A glutamate on the helical face of this target, a cytoplasmic protein or possibly one domain of it, is the site's most distinctive residue: the starting nanobody meets it with both a positive charge and hydrophobic side chains.

Target sequence: MKTPLNMLHDIVAQISEGTTLLEMIYINTEEMNEETDCALTCIIRSFDKTSEIAYAYIEELAKNEKAAPSHRRKYN

Starting nanobody (VHH): QLQLVESGGGLVQAGGSLRLSCTASGSSNLMGWFRQGPGKEREFVAVIRVLLGGTYYVDSVKGRFTISRDNAKNTLYLQMNSLKSEDTAVYYCAAGDYDPESPDYWGKGTRVTVSS

This is the structural model for those sequences.
């Protein structure tokens, strides 16, 4: 059974895979007009930002699942 | 096949700084740092995208740690400032191609101890 944390890991992996493909296209394209250059870098930056947000959620979920059952569990 | 060798760990007082290095025998799309504190599970610290340099950090180190890479030396760095006792851990260099949280290659680790 996939947990929300595991599902976020899968999503980040897919985003990272797509980002790498875009980066490879950007680096390996010898000639590129300015509009295409901007579009690629904008998409890459957008994916990087999305990954950053997802990483923040992954770390929060990991802390909640693995954190000591301190005062929060006692109240429930 | 990729080999990773960390260095730069040691004992440092709280509030101090330390720079970790990791030399790689080849390249990958993602390189990063993980750490494992005493009695804890290994946790993500930071990752850099090798081709264009995007970086990500776990929240607890943002503003204090900086990941960087020297492409000419094929060396990954982690600059750790404002160290806290909670940063005490074995730090692992890691590398992979598309899942920053599931690296394919790991170094042996370098120990960092932050004394209070």
């Amino acid at each position: 059974m996939k947990t929300p944390l595991n599902m976020l890991h899968d999503i980040v992996a897919q985003i990272s895979e797509g980002t790498t493909l875009l980066e490879m296209i950007y680096i390996n394209t010898e000639e590129m007009n300015e509009e295409t250059d901007c579009a690629l870098t904008c998409i890459i930056r957008s994916f990087d930002k999305t990954s950053e947000i997802a990483y923040a959620y992954i770390e929060e979920l990991a802390k909640n699942e693995k954190a000591a059952p301190s005062h929060r569990r006692k109240y429930n | 096949q990729l080999q990773l060798v960390e260095s730069g760990g040691g004992l440092v007082q709280a509030g101090g700084s330390l720079r970790l290095s990791c030399t790689a025998s080849g390249s990958s799309n993602l390189m990063g740092w993980f750490r494992q504190g005493p009695g804890k599970e290994r946790e993500f610290v930071a990752v850099i995208r090798v081709l264009l340099g995007g970086t990500y950090y776990v929240d607890s180190v943002k503003g204090r740690f900086t990941i960087s890479r020297d492409n000419a030396k094929n060396t990954l760095y982690l600059q750790m400032n404002s160290l806290k006792s909670e940063d005490t851990a074995v730090y692992y260099c890691a590398a992979g191609d598309y899942d920053p949280e599931s690296p394919d290659y790991w170094g042996k680790g370098t120990r960092v101890t932050v004394s209070s």

Every structure here is predicted, and binding outcomes are inferred from those models, never measured. Numbering runs sequentially along each chain, without an antibody scheme, and all swaps are in the binder.

## Candidate 1: R49→K

R49→K is predicted to bind far worse than the start. The arginine forms a salt bridge with that glutamate, target E23, hydrogen bonds to S16 and T20, and rests against T19. With lysine, the binder has no reliable placement. Lysine keeps the charge, but its amine probably cannot reproduce the branched hydrogen bonding of a guanidinium group.

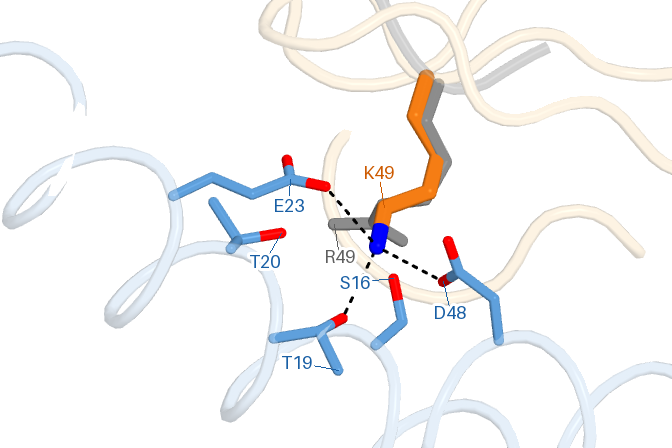
R49→K, with the old side chain in gray, the new one in orange, and target S16, T19, T20, E23 and D48 in blue. Dashes in these pictures mark polar contacts in a single prediction; a bond that most other predictions lack is treated as absent in the text.

## Candidate 2: Y98→L and E101→P

Together, Y98→L and E101→P underperform in silico. Binder Y98 lies against target E17 and makes a backbone hydrogen bond to S16, whereas leucine holds no lasting contact. Proline at 101 keeps the glutamate's contact with target H9 but loses Y55. Either loss could be responsible.

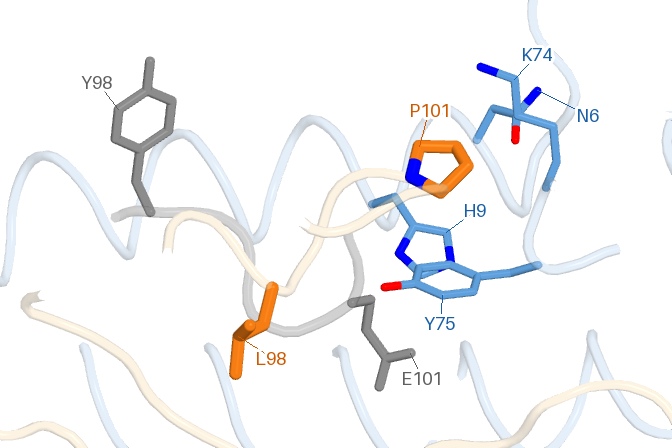
Y98→L and E101→P near target N6, H9, K74 and Y75, with the old binder laid onto the new pose.

## Candidate 3: E101→D

E101→D outperforms the start in silico and becomes the best design so far. Glutamate simply sits against target H9 and Y55, while aspartate also hydrogen bonds to both. The charge is unchanged, so the shorter side chain seems to position its carboxylate better.

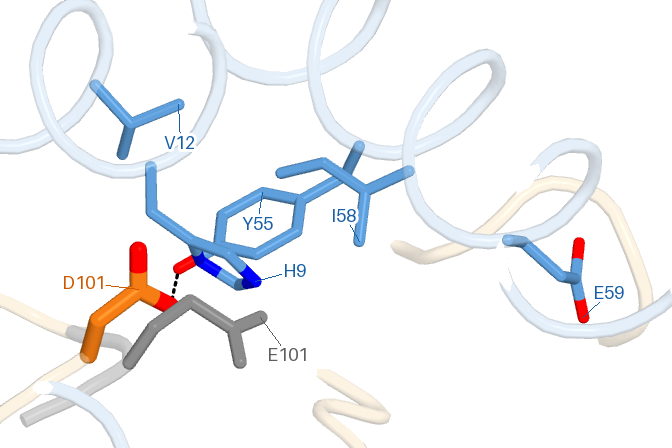
E101→D with target H9, V12, Y55, I58 and E59.

## Candidate 4: G54→N

Adding G54→N to the D101 design makes predicted binding far worse. The glycine only grazes target D48, and the asparagine variant finds no dependable binding position. This version of the interface may have trouble accommodating a side chain there, but the contacts do not establish why.

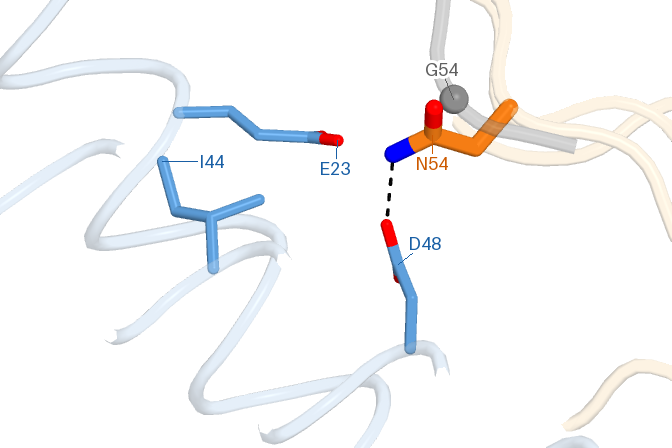
G54→N with target E23, I44 and D48.

## Candidate 5: R49→Y

R49→Y underperforms by a wide margin in silico. In the best design so far, the arginine pairs with target D48 as well as E23, while still bonding to S16 and T20. Tyrosine leaves the binder's placement uncertain, probably because a neutral ring cannot replace those salt bridges.

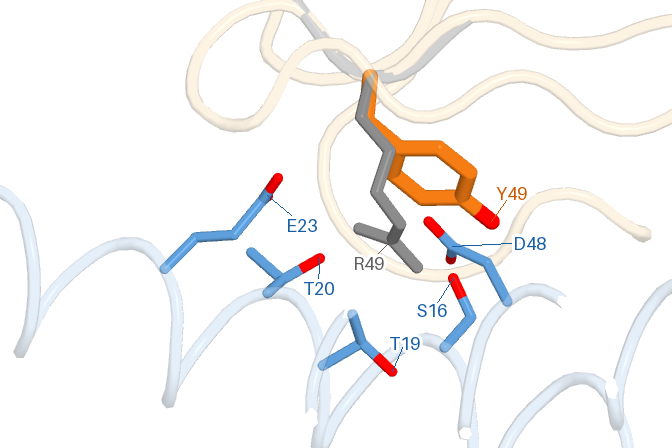
R49→Y laid onto the earlier pose, beside target S16, T19, T20, E23 and D48.

## Candidate 6: L30→G

With L30→G, the binder is predicted to bind worse. Leucine only brushes target S16, and glycine loses even that. Elsewhere, binder Y98 trades target S16 and E17 for T20 and M24, and binder D97 loses its backbone hydrogen bond to target T20. The leucine may therefore help support the loop carrying these residues.

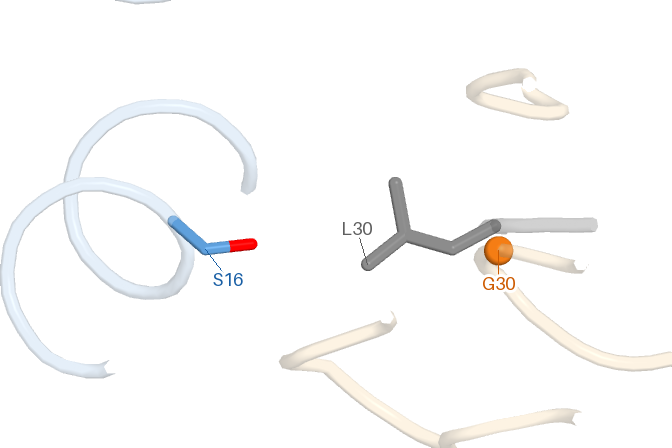
L30→G beside target S16.

## Candidate 7: D97→L

D97→L underperforms in silico. The backbone hydrogen bond to target T20 disappears, leucine makes only glancing contact with Y55, and the binder shifts. New contacts form, including a hydrogen bond from binder N29 to target E23, but binder R49 loses a hydrogen bond to S16 and its packing against E23. Disturbing that arginine plausibly outweighs the gains.

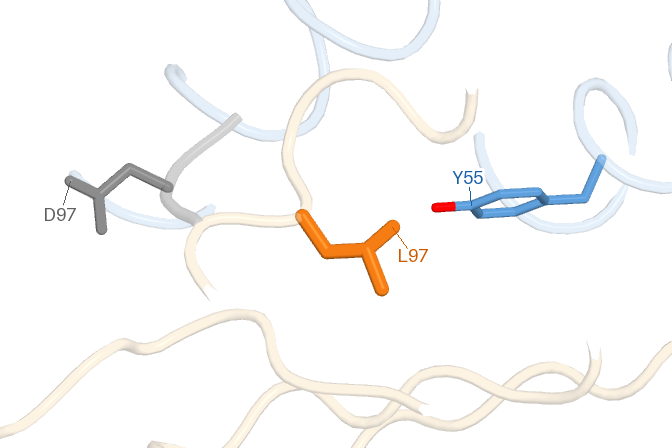
D97→L near target Y55, with the old binder laid onto the new pose.

## Candidate 8: Y56→F

Y56→F is predicted to bind much worse. The tyrosine lies across target D48, S51, E52 and Y55, and phenylalanine keeps all of these except D48. Only a hydroxyl is removed, which suggests that a polar tip suits this acidic patch, though the small contact change hardly explains so large a drop.

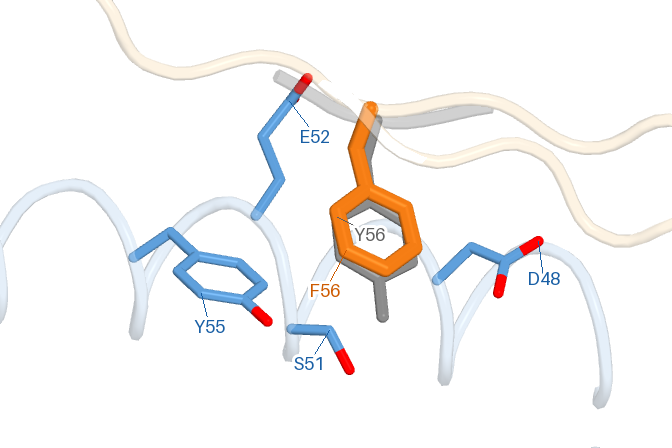
Y56→F with target D48, S51, E52 and Y55.

## Candidate 9: L52→D and Y98→F

The pair L52→D and Y98→F underperforms severely in silico, and no convincing complex emerges. Binder L52 normally nestles against target E23, Y26 and I27, so aspartate would remove hydrophobic surface and put negative charge beside E23. That is a likely cause, but binder Y98, next to target E17 and T20, also loses its hydroxyl, and the effects cannot be separated.

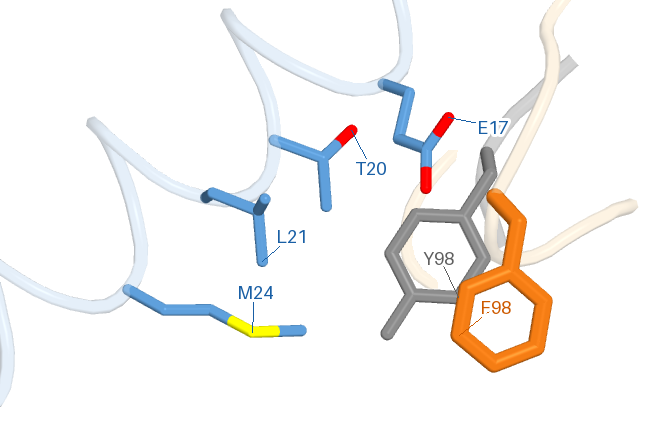
Y98→F laid onto the earlier pose, with target E17, T20, L21 and M24.

## Candidate 10: R49→V

Predicted binding is far worse with R49→V, which leaves the binder without a well-defined position. Valine is short and nonpolar, with no means of replacing arginine's bonds to target S16, T20, E23 and D48. Taken with lysine and tyrosine, it suggests that this position needs reach, charge and hydrogen bond donors together.

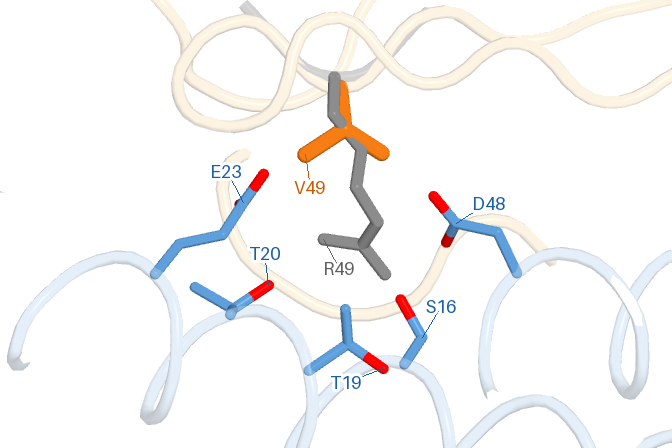
R49→V laid onto the earlier pose, with target S16, T19, T20, E23 and D48.

## Candidate 11: D101→F

D101→F is predicted to bind better and is carried forward. Phenylalanine gives up aspartate's hydrogen bonds but still contacts target H9 and Y55, and extends to I58 and E59. As the binder resettles, its Y56 hydrogen bonds to target E59, its D99 bonds to H9, and its Y98 meets A13. Binder R49 and Y56 let go of target D48, and binder F44 leaves Y55. Broader nonpolar packing and the new bonds apparently more than repay those losses.

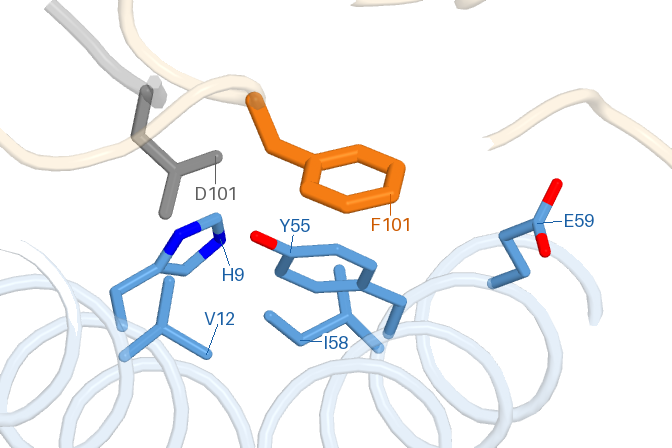
D101→F with target H9, V12, Y55, I58 and E59.

## Candidate 12: P100→Y and S102→I

Combining P100→Y with S102→I underperforms the F101 design in silico. Tyrosine contacts target Y55 as proline does, and isoleucine adds only a faint touch of Y75 to serine's marginal contact with H9. Meanwhile, binder Y56 loses its hydrogen bond to target E59. The added bulk seems to buy little, though neither swap can be blamed individually.

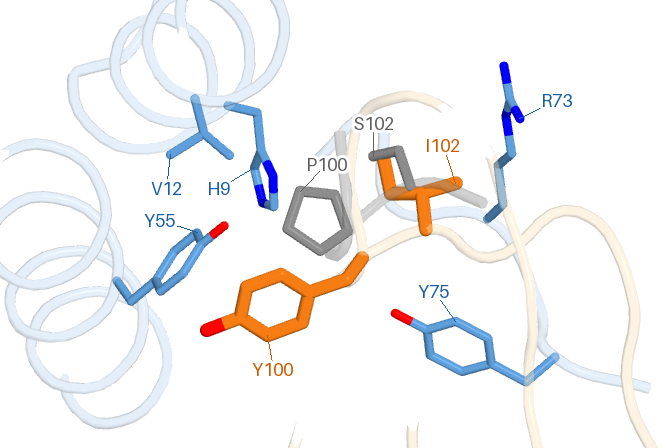
P100→Y and S102→I with target H9, V12, Y55, R73 and Y75.

## Candidate 13: L52→H

L52→H is predicted to bind worse. Histidine hydrogen bonds to target E23 and D48 and reaches I44, but abandons the leucine's contacts with Y26 and I27. Covering that hydrophobic patch appears to be worth more than the extra polar bonds.

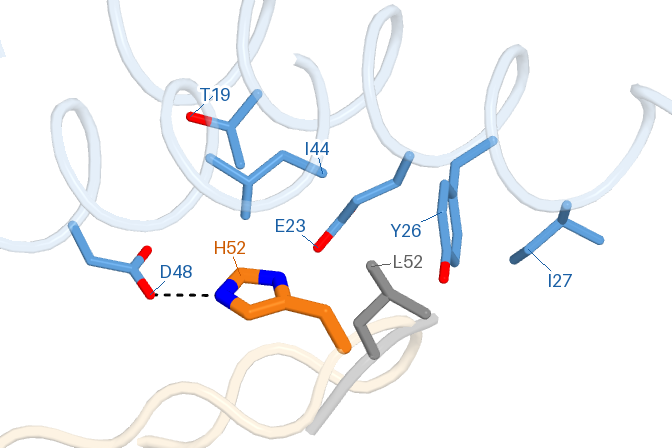
L52→H with target T19, E23, Y26, I27, I44 and D48.

## Candidate 14: F101→T

In silico, F101→T greatly underperforms the best design so far. Threonine hydrogen bonds to target H9 and still touches Y55, but no longer reaches I58 or E59. Binder Y98 also comes away from target A13. As with aspartate, a small polar group seems unable to match the ring's coverage.

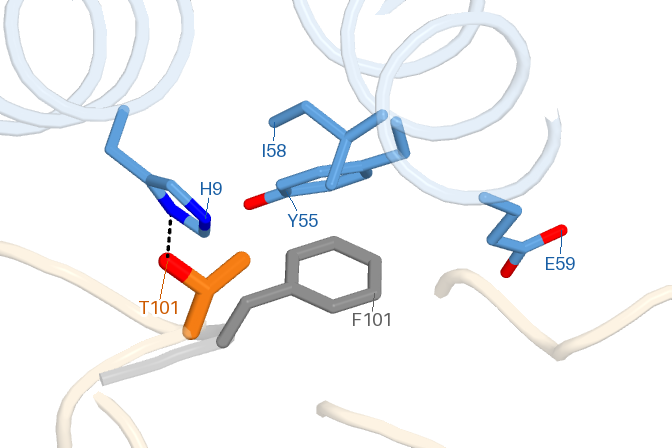
F101→T with target H9, Y55, I58 and E59.

## Candidate 15: L51→R

The L51→R variant is predicted to bind far worse. Leucine spans target E23, M24 and I27, while arginine retains only I27 and forms no salt bridge with E23. The binder moves, and its D99 loses hold of target H9. Despite the nearby acid, this spot seems to prefer a compact hydrophobic side chain.

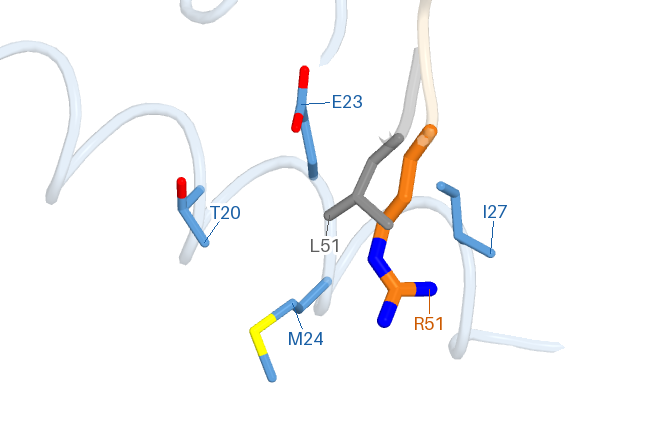
L51→R with target T20, E23, M24 and I27.

## Candidate 16: G54→N and S102→L

G54→N with S102→L outperforms the F101 design in silico, and both swaps are kept. Asparagine settles against target D48, where glycine has no consistent contact, and leucine turns serine's light touch on H9 into real packing. Binder L52 gains target I44, while binder F101 releases H9.

Neither swap can take sole credit. G54→N alone fared far worse in the D101 design, so its effect may depend on the pose that came with F101, or L102 may compensate for it.

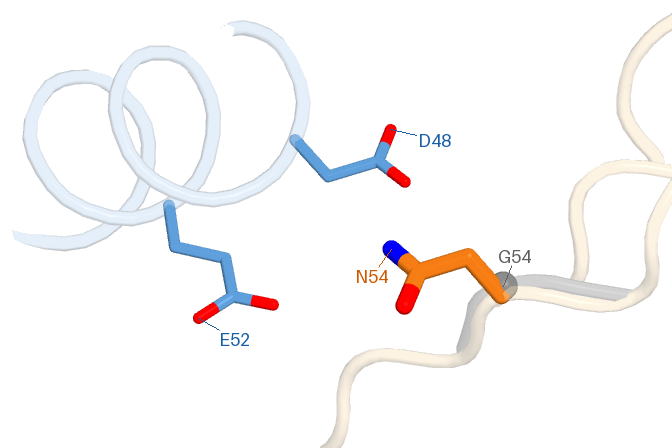
G54→N with target D48 and E52.

## What this target wants

Candidate 16 is the best overall. It differs from the start by G54→N, E101→F and S102→L, has a confidently modelled interface, and is predicted to bind far better.

Final sequence: QLQLVESGGGLVQAGGSLRLSCTASGSSNLMGWFRQGPGKEREFVAVIRVLLGNTYYVDSVKGRFTISRDNAKNTLYLQMNSLKSEDTAVYYCAAGDYDPFLPDYWGKGTRVTVSS

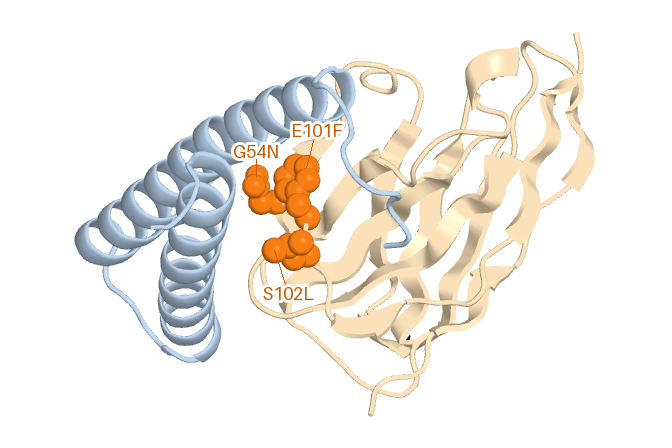
The final complex, with the target in pale blue, the binder in pale orange, and side chains that differ from the start as orange spheres.

The predictions favor arginine at binder position 49, bonding to target S16, T20 and E23, flanked by leucines at 51 and 52 that cover target M24, Y26, I27 and I44. Around target Y55 and E59, they favor tyrosine at 56, hydroxyl included, and phenylalanine at 101. Binder Y98 and D99 extend the interface along the target stretch from H9 to E17, while binder N54 and L102 are supported only as a pair.

The models argue against replacing binder R49, even with lysine, putting charged or polar side chains at 51 or 52, or returning to a small polar residue at 101. They also favor keeping binder L30 and D97, which make little direct contact but appear to hold other interface residues in place.